Sequence variants of a minibinder against a MarR family transcriptional regulator

The starting design is a 64-residue minibinder that lays its first and third helices against a helical stretch of its target, a MarR family transcriptional regulator from Actinomycetes. All structures and effects on binding described here come from computation, and none from experiment.

Target sequence: MSRTPDRPPAPLSPEQQETWFAYMRVMLRLGYEMNRQLQTDSELSLPDYDVLNALADSPDGRLQLTALATRLAWERSRLSHHLQRMSARGLVERSPSATDRRATDAVLTAAGRAALAEATPGHADLVRRMFFDGLDPALLPPLRAALEQVHEQVLTHGTLPRPGQPQRRLPGLAAAD

Starting binder sequence: MKKTSMDLLVDDAEARAERSGDKKLIKEFNKLRKQYLATDSNGVKFALATKIFSIVTDTVIYPQ

This is the structural model for those sequences.
Amino acid sequence: MSRTPDRPPAPLSPEQQETWFAYMRVMLRLGYEMNRQLQTDSELSLPDYDVLNALADSPDGRLQLTALATRLAWERSRLSHHLQRMSARGLVERSPSATDRRATDAVLTAAGRAALAEATPGHADLVRRMFFDGLDPALLPPLRAALEQVHEQVLTHGTLPRPGQPQRRLPGLAAAD
Amino acid sequence: MKKTSMDLLVDDAEARAERSGDKKLIKEFNKLRKQYLATDSNGVKFALATKIFSIVTDTVIYPQ
């Protein structure tokens, strides 16, 4: 599906283009290294880690699939297939939502929580070494501010629903916001 | 002589496609790279680089 607008688009300025592709190059290489480190050290993929982390951050280790997909910015069908594979490995469970019979919850298992706990220190160390150690500390506040501004534009103009509230027991009810 | 960040992205993506071992991905990447190198249009290069990024960063970063 193309997101090309009907109106003729203005081209990015040379500085915008250089900045955009610099960001994309970081995403490409850092994404590769993060996923490789997790697989080598913990037999988790980065998508595995992201699911486990989102669930661990949720009350009772549980999120409705719709809320989880929104939080991860994944298509619902992609999330469903990935959860099936993670379930086969004992990392998560799927159970009917108590508040919506048409909904399914993803539930973090004890094994999933243990796998996340084992993987997190090494993953955090990789992020520190590759993203932060070479970065001038004076750049952190303006970088954070810039990323927050961009993120808000994406939330405002994007098609994916905004993530729900951080303190949810029943994600489906809060997602109605 | 100097490569743009867009050119560098395409170079980085080549390495990633080759390391995937995925013959369909490598073939598609090589097709797009040839088109990227064949044009002098910045707008066409932008679209091709964006598509190249998308195919190499799809949900399967590593073989399953």

On binder helix 1, Ser5 hydrogen-bonds to target Glu18, Met6 touches target Gln17 and Phe21, and Leu8 lies along target Arg25. Leu9 sits among target Phe21, Met24 and Arg25, and Asp12 forms salt bridges with target Arg25 and Arg29. Farther along, Arg16 and Arg19 reach target Leu28 and Tyr32, respectively. On binder helix 3, Asn42 hydrogen-bonds to target Gln17, Phe46 rests against target Leu12, Gln17, Trp20 and Phe21, Ala49 meets target Phe21, and Phe53 covers target Met24 and Met27. Each mutant is made from, and compared with, the best design so far.

The L9V mutant is predicted to bind the target far worse. Binder Leu9 touches target Phe21, Met24 and Arg25, whereas with valine the binder cannot be placed reliably on the target. Valine is shorter and branches at the β-carbon, next to the backbone, so it may both fill this site poorly and suit helix 1 less well. Leu9 is retained.

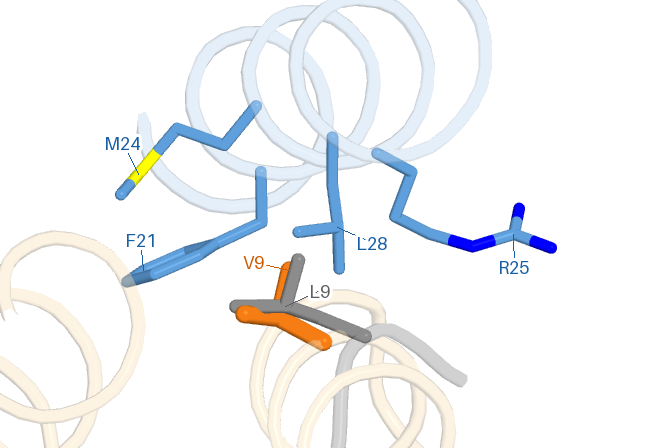
L9V beside target Phe21, Met24, Arg25 and Leu28, with the old side chain in gray, the new one in orange and target residues in blue. Here and below, any dashes link polar atoms that lie close in one sampled model; the description keeps to bonds found in a majority of the models.

A49W is likely to be highly detrimental to binding. The methyl group of binder Ala49, on helix 3, lies against the ring of target Phe21. The mutant yields no trustworthy arrangement of the complex, so its contacts are unknown, but a plausible reading is that an indole ring needs more room than this close approach allows. Ala49 stays.

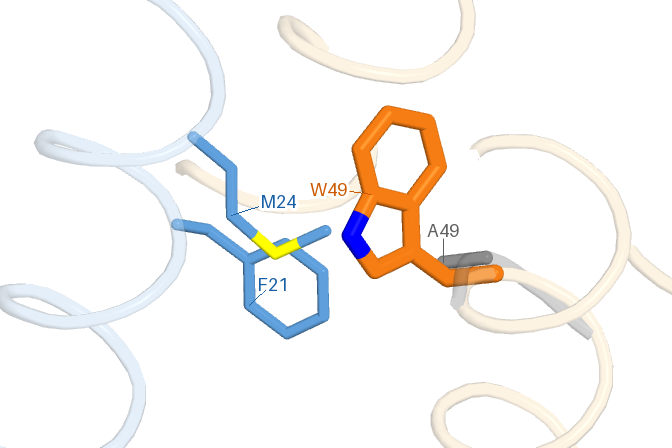
A49W, with the mutant laid onto the earlier design's pose, beside target Phe21 and Met24.

Introducing D12I into the binder decreases its predicted affinity. Binder Asp12 pairs its carboxylate with both Arg25 and Arg29 of the target. Isoleucine cannot form salt bridges, and their loss is a likely cause, although the mutant's position on the target is too uncertain to inspect. The mutation is set aside.

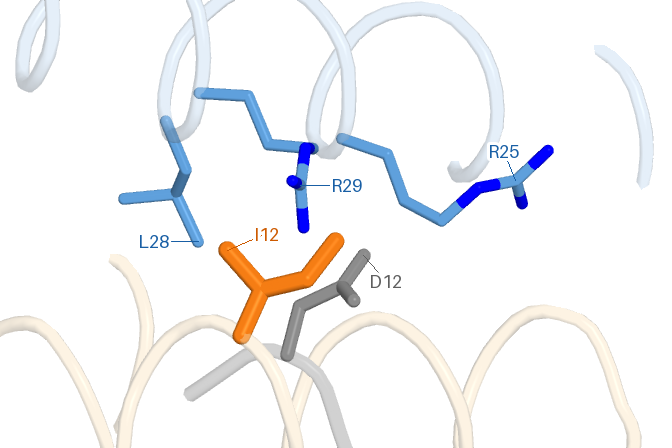
D12I with target Arg25, Leu28 and Arg29.

If R19A is introduced, binding is expected to improve. Binder Arg19 touches and hydrogen-bonds to target Tyr32, but it also brings a positive charge close to target Arg36. Alanine gives up the hydrogen bond and still touches the tyrosine, which suggests that relief from charge repulsion outweighs the lost bond. The R19A mutant becomes the best design so far.

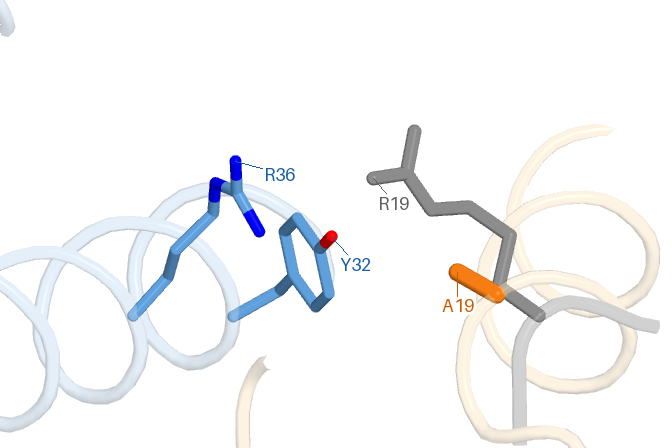
R19A with target Tyr32 and Arg36.

In this model, L8K appears to leave the binder no better or worse at binding. Lysine lies along target Arg25, as binder Leu8 does, and places a like charge near it. The flexible side chain may let its amino group turn toward solvent, softening the repulsion. Leu8 is kept.

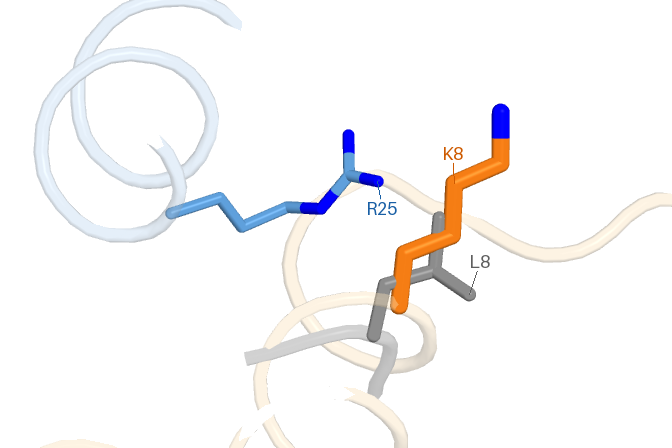
L8K beside target Arg25.

The computed outcome of R16V is a large improvement in binding. Binder Arg16 hydrogen-bonds to the backbone of target Leu28 and, in the R19A background, touches target Leu28 and Tyr32. Valine keeps both neighbours without the hydrogen bond. The binder also shifts, bringing Val60 and Ile61 of helix 3 against target Tyr32 and Gly31, respectively. A compact nonpolar side chain presumably lets both helices settle onto this uncharged patch. R16V is carried forward with R19A.

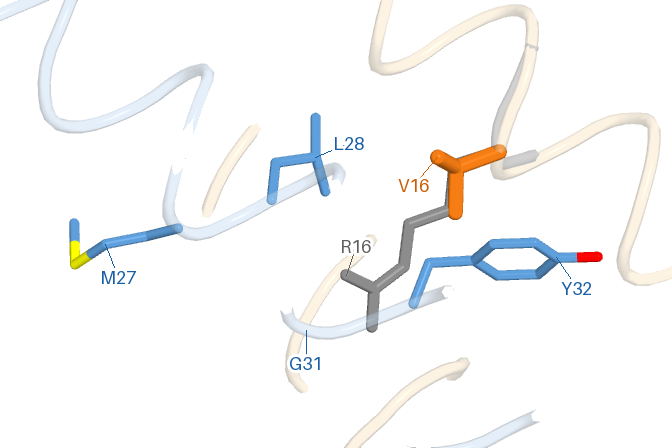
R16V with target Met27, Leu28, Gly31 and Tyr32.

The A49W mutant, now made in the R16V/R19A background, probably binds far worse. Where binder Ala49 meets target Phe21, tryptophan lies against target Met24 and Leu28 instead. On helix 1, binder Ser5 loses its packing against target Glu18 and the backbone-mediated hydrogen bonds between them. The bulky ring seems to find room only at the expense of this polar contact, and alanine is again retained.

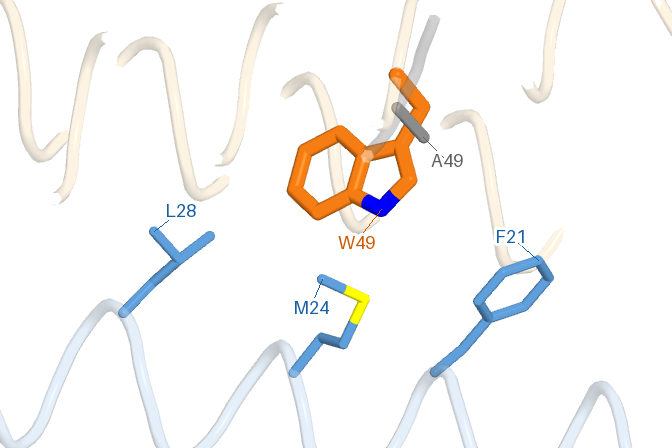
A49W with target Phe21, Met24 and Leu28.

Relative to the best design so far, L9F is likely to be neutral for binding. Phenylalanine preserves the contacts of binder Leu9 with target Phe21, Met24 and Arg25 and extends to target Leu28. That leucine also gains a contact with binder Val56 and loses one with binder Phe53. The site evidently accepts a larger hydrophobic residue by redistributing its packing. Leu9 remains.

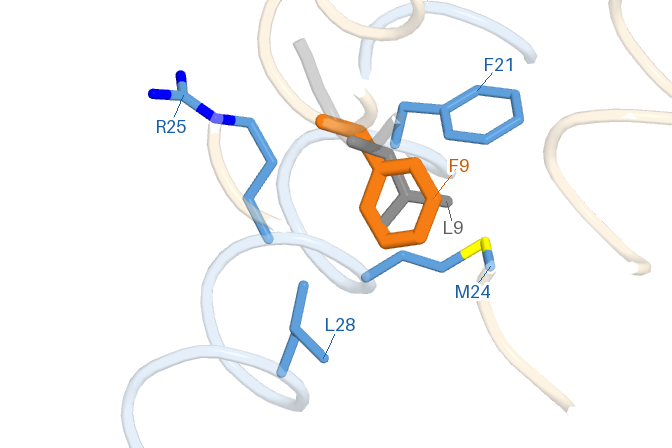
L9F with target Phe21, Met24, Arg25 and Leu28.

Introducing M6L greatly decreases the modelled affinity. Methionine and leucine at binder position 6 both touch target Phe21, but in the mutant the adjacent binder Ser5 loses its hydrogen bonds to target Glu18. Branched leucine may fit less easily than slender, flexible methionine, displacing the start of helix 1. Even a conservative substitution can thus disturb a neighbour's contacts. Met6 is kept.

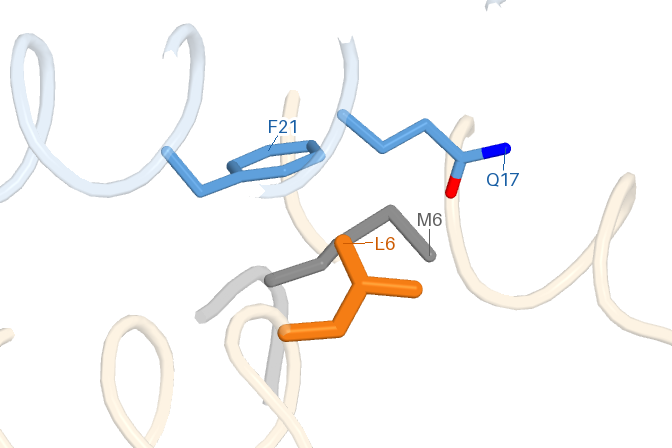
M6L with target Gln17 and Phe21.

If L9I is introduced, binding is predicted to weaken. Isoleucine meets target Phe21, Met24 and Arg25 just as binder Leu9 does, so the contacts alone do not explain the loss. Both β-branched residues tried here do worse, while phenylalanine is tolerated, which points to branching near the backbone as the difficulty. The mutation is not adopted.

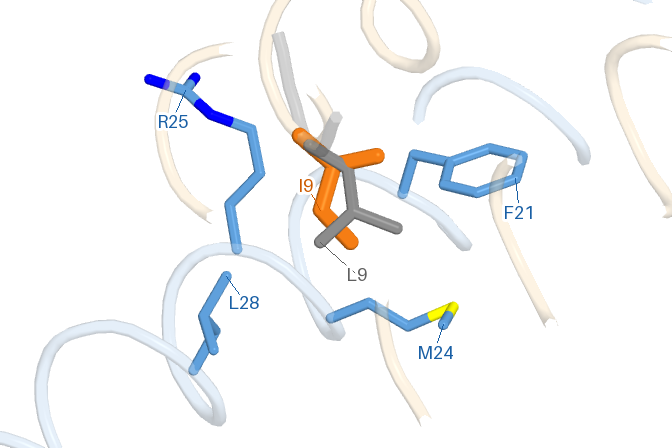
L9I with target Phe21, Met24, Arg25 and Leu28.

In the model, N42P appears to make binding neither better nor worse. Binder Asn42, near the start of helix 3, hydrogen-bonds to target Gln17, whereas proline makes no persistent contact with the target. Elsewhere, binder Val56 comes against target Leu28. The hydrogen bond may be worth little or be offset by this packing, and proline is often tolerated in the first turn of a helix. Asn42 stays.

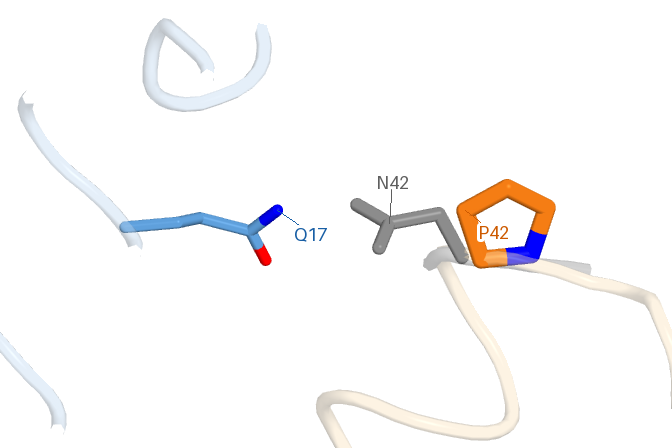
N42P beside target Gln17.

The predicted outcome of Y62W is essentially no change in binding. Binder Tyr62, in the loop after helix 3, rests on target Pro47 and Arg78, and tryptophan adds target Trp74. Binder Leu9, Val56 and Thr57 gain contact with target Leu28, while binder Val16 parts from that leucine and binder Ile61 from target Tyr32. These gains and losses may cancel. Tyr62 is retained.

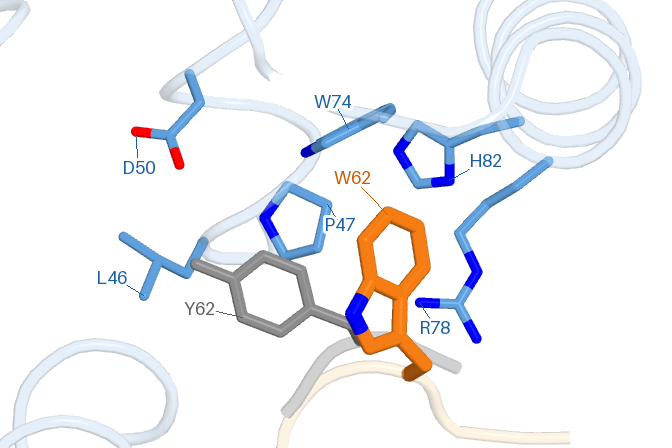
Y62W with target Leu46, Pro47, Asp50, Trp74, Arg78 and His82.

The V56I mutant probably binds about as well as the best design so far. Binder Val56, on helix 3, only grazes target Leu28, and the longer isoleucine makes fuller contact. Binder Leu9 also reaches that leucine, but binder Val16 no longer does, suggesting an exchange of packing with little net value. The mutation is not carried forward.

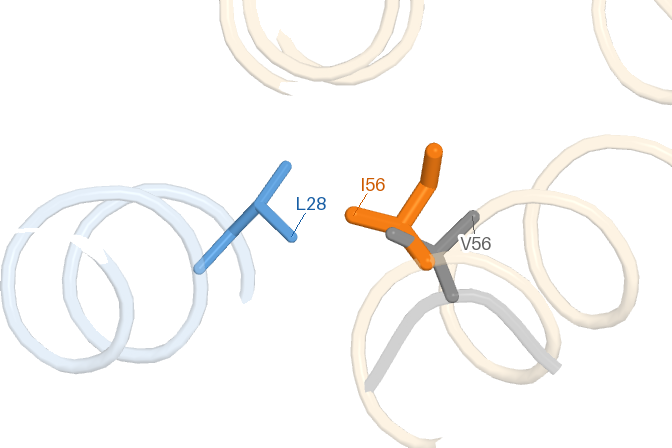
V56I beside target Leu28.

A19I is likely to be neutral for binding. Alanine and isoleucine at this position in binder helix 1 both lean on target Tyr32, and the added bulk finds no new partner. This agrees with the idea that R19A helps by removing a charge, with small size being less important. Ala19 is kept.

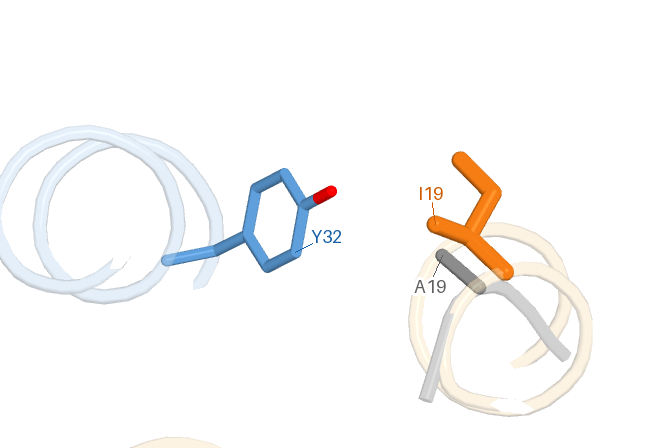
A19I beside target Tyr32.

Introducing F53R leaves the computed affinity about the same. Binder Phe53 spans target Met24, Met27 and Leu28 from helix 3, while arginine touches only Met24. Its aliphatic stem may partly stand in for the ring, but the contacts do not explain why the reduced packing costs so little. Phe53 remains.

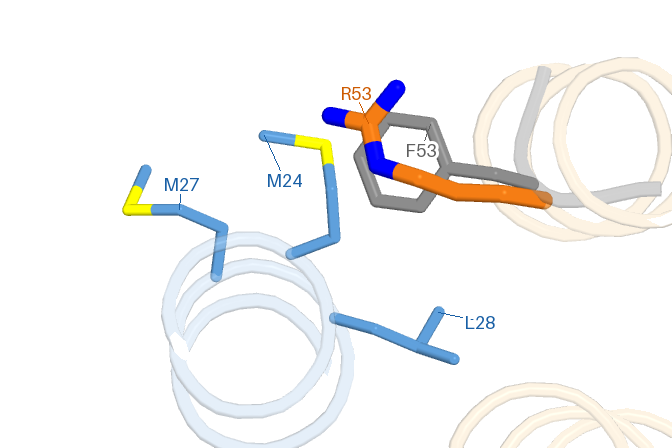
F53R with target Met24, Met27 and Leu28.

If L8Y is introduced, binding is expected to stay about the same. Tyrosine takes over the contact between binder Leu8 and target Arg25 and adds no other. Aliphatic, basic and aromatic residues all fare alike here, as might be expected at the rim of an interface. Leu8 is again retained.

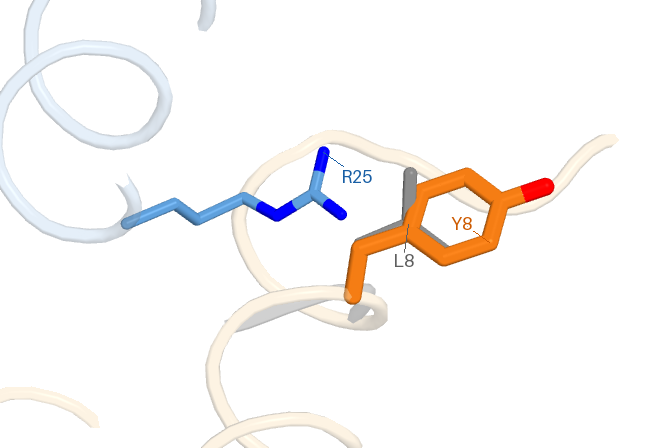
L8Y beside target Arg25.

As modelled, A15W appears to leave binding no stronger or weaker. Binder Ala15, on helix 1, makes only glancing contact with target Arg29, and the same is true of tryptophan, which probably points mostly away from the target. Binder Leu9 gains a contact with target Leu28 without evident benefit. Ala15 stays.

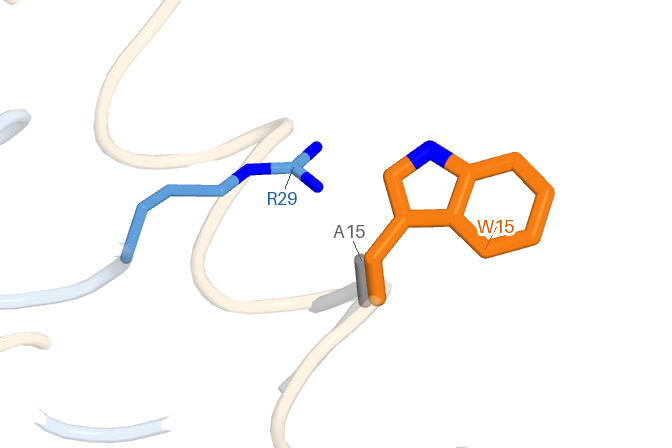
A15W beside target Arg29.

The best design overall is R16V/R19A, which is predicted to bind far better than the starting design and has a confidently modelled interface. Near its C terminus, binder Val60 and Ile61 both lie against target Tyr32, and binder Gln64 makes a backbone hydrogen bond to target Arg85.

Final binder sequence: MKKTSMDLLVDDAEAVAEASGDKKLIKEFNKLRKQYLATDSNGVKFALATKIFSIVTDTVIYPQ

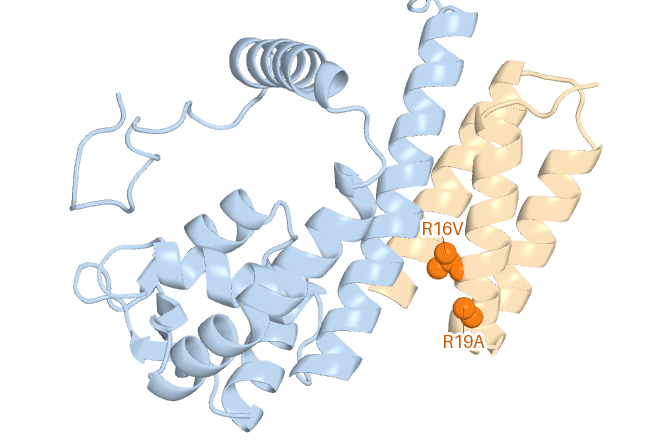
The whole final complex, with the target in pale blue, the binder in pale orange and the side chains changed by R16V/R19A as orange spheres.

The predictions favor a binder that covers the target's hydrophobic stripe from Phe21 to Tyr32 and satisfies the charged residues beside it. Around target Phe21, they favor flexible methionine at binder position 6, leucine or phenylalanine at 9, and small alanine at 49. Binder Phe46 also packs broadly there, although it is never varied. The polar support appears to come from binder Ser5, hydrogen-bonded to target Glu18, and from an acidic residue at binder position 12, facing target Arg25 and Arg29. Near target Leu28 and Tyr32, nonpolar side chains are preferred, with valine at binder position 16 and alanine or isoleucine at 19.

The predictions disfavor arginine at binder positions 16 and 19, β-branched residues at 9, leucine at 6, tryptophan at 49, and a hydrophobic replacement for the carboxylate at 12. Binder positions 8, 15, 42, 53, 56 and 62 tolerate the substitutions tried, but added bulk or extra contacts there bring no predicted gain in binding.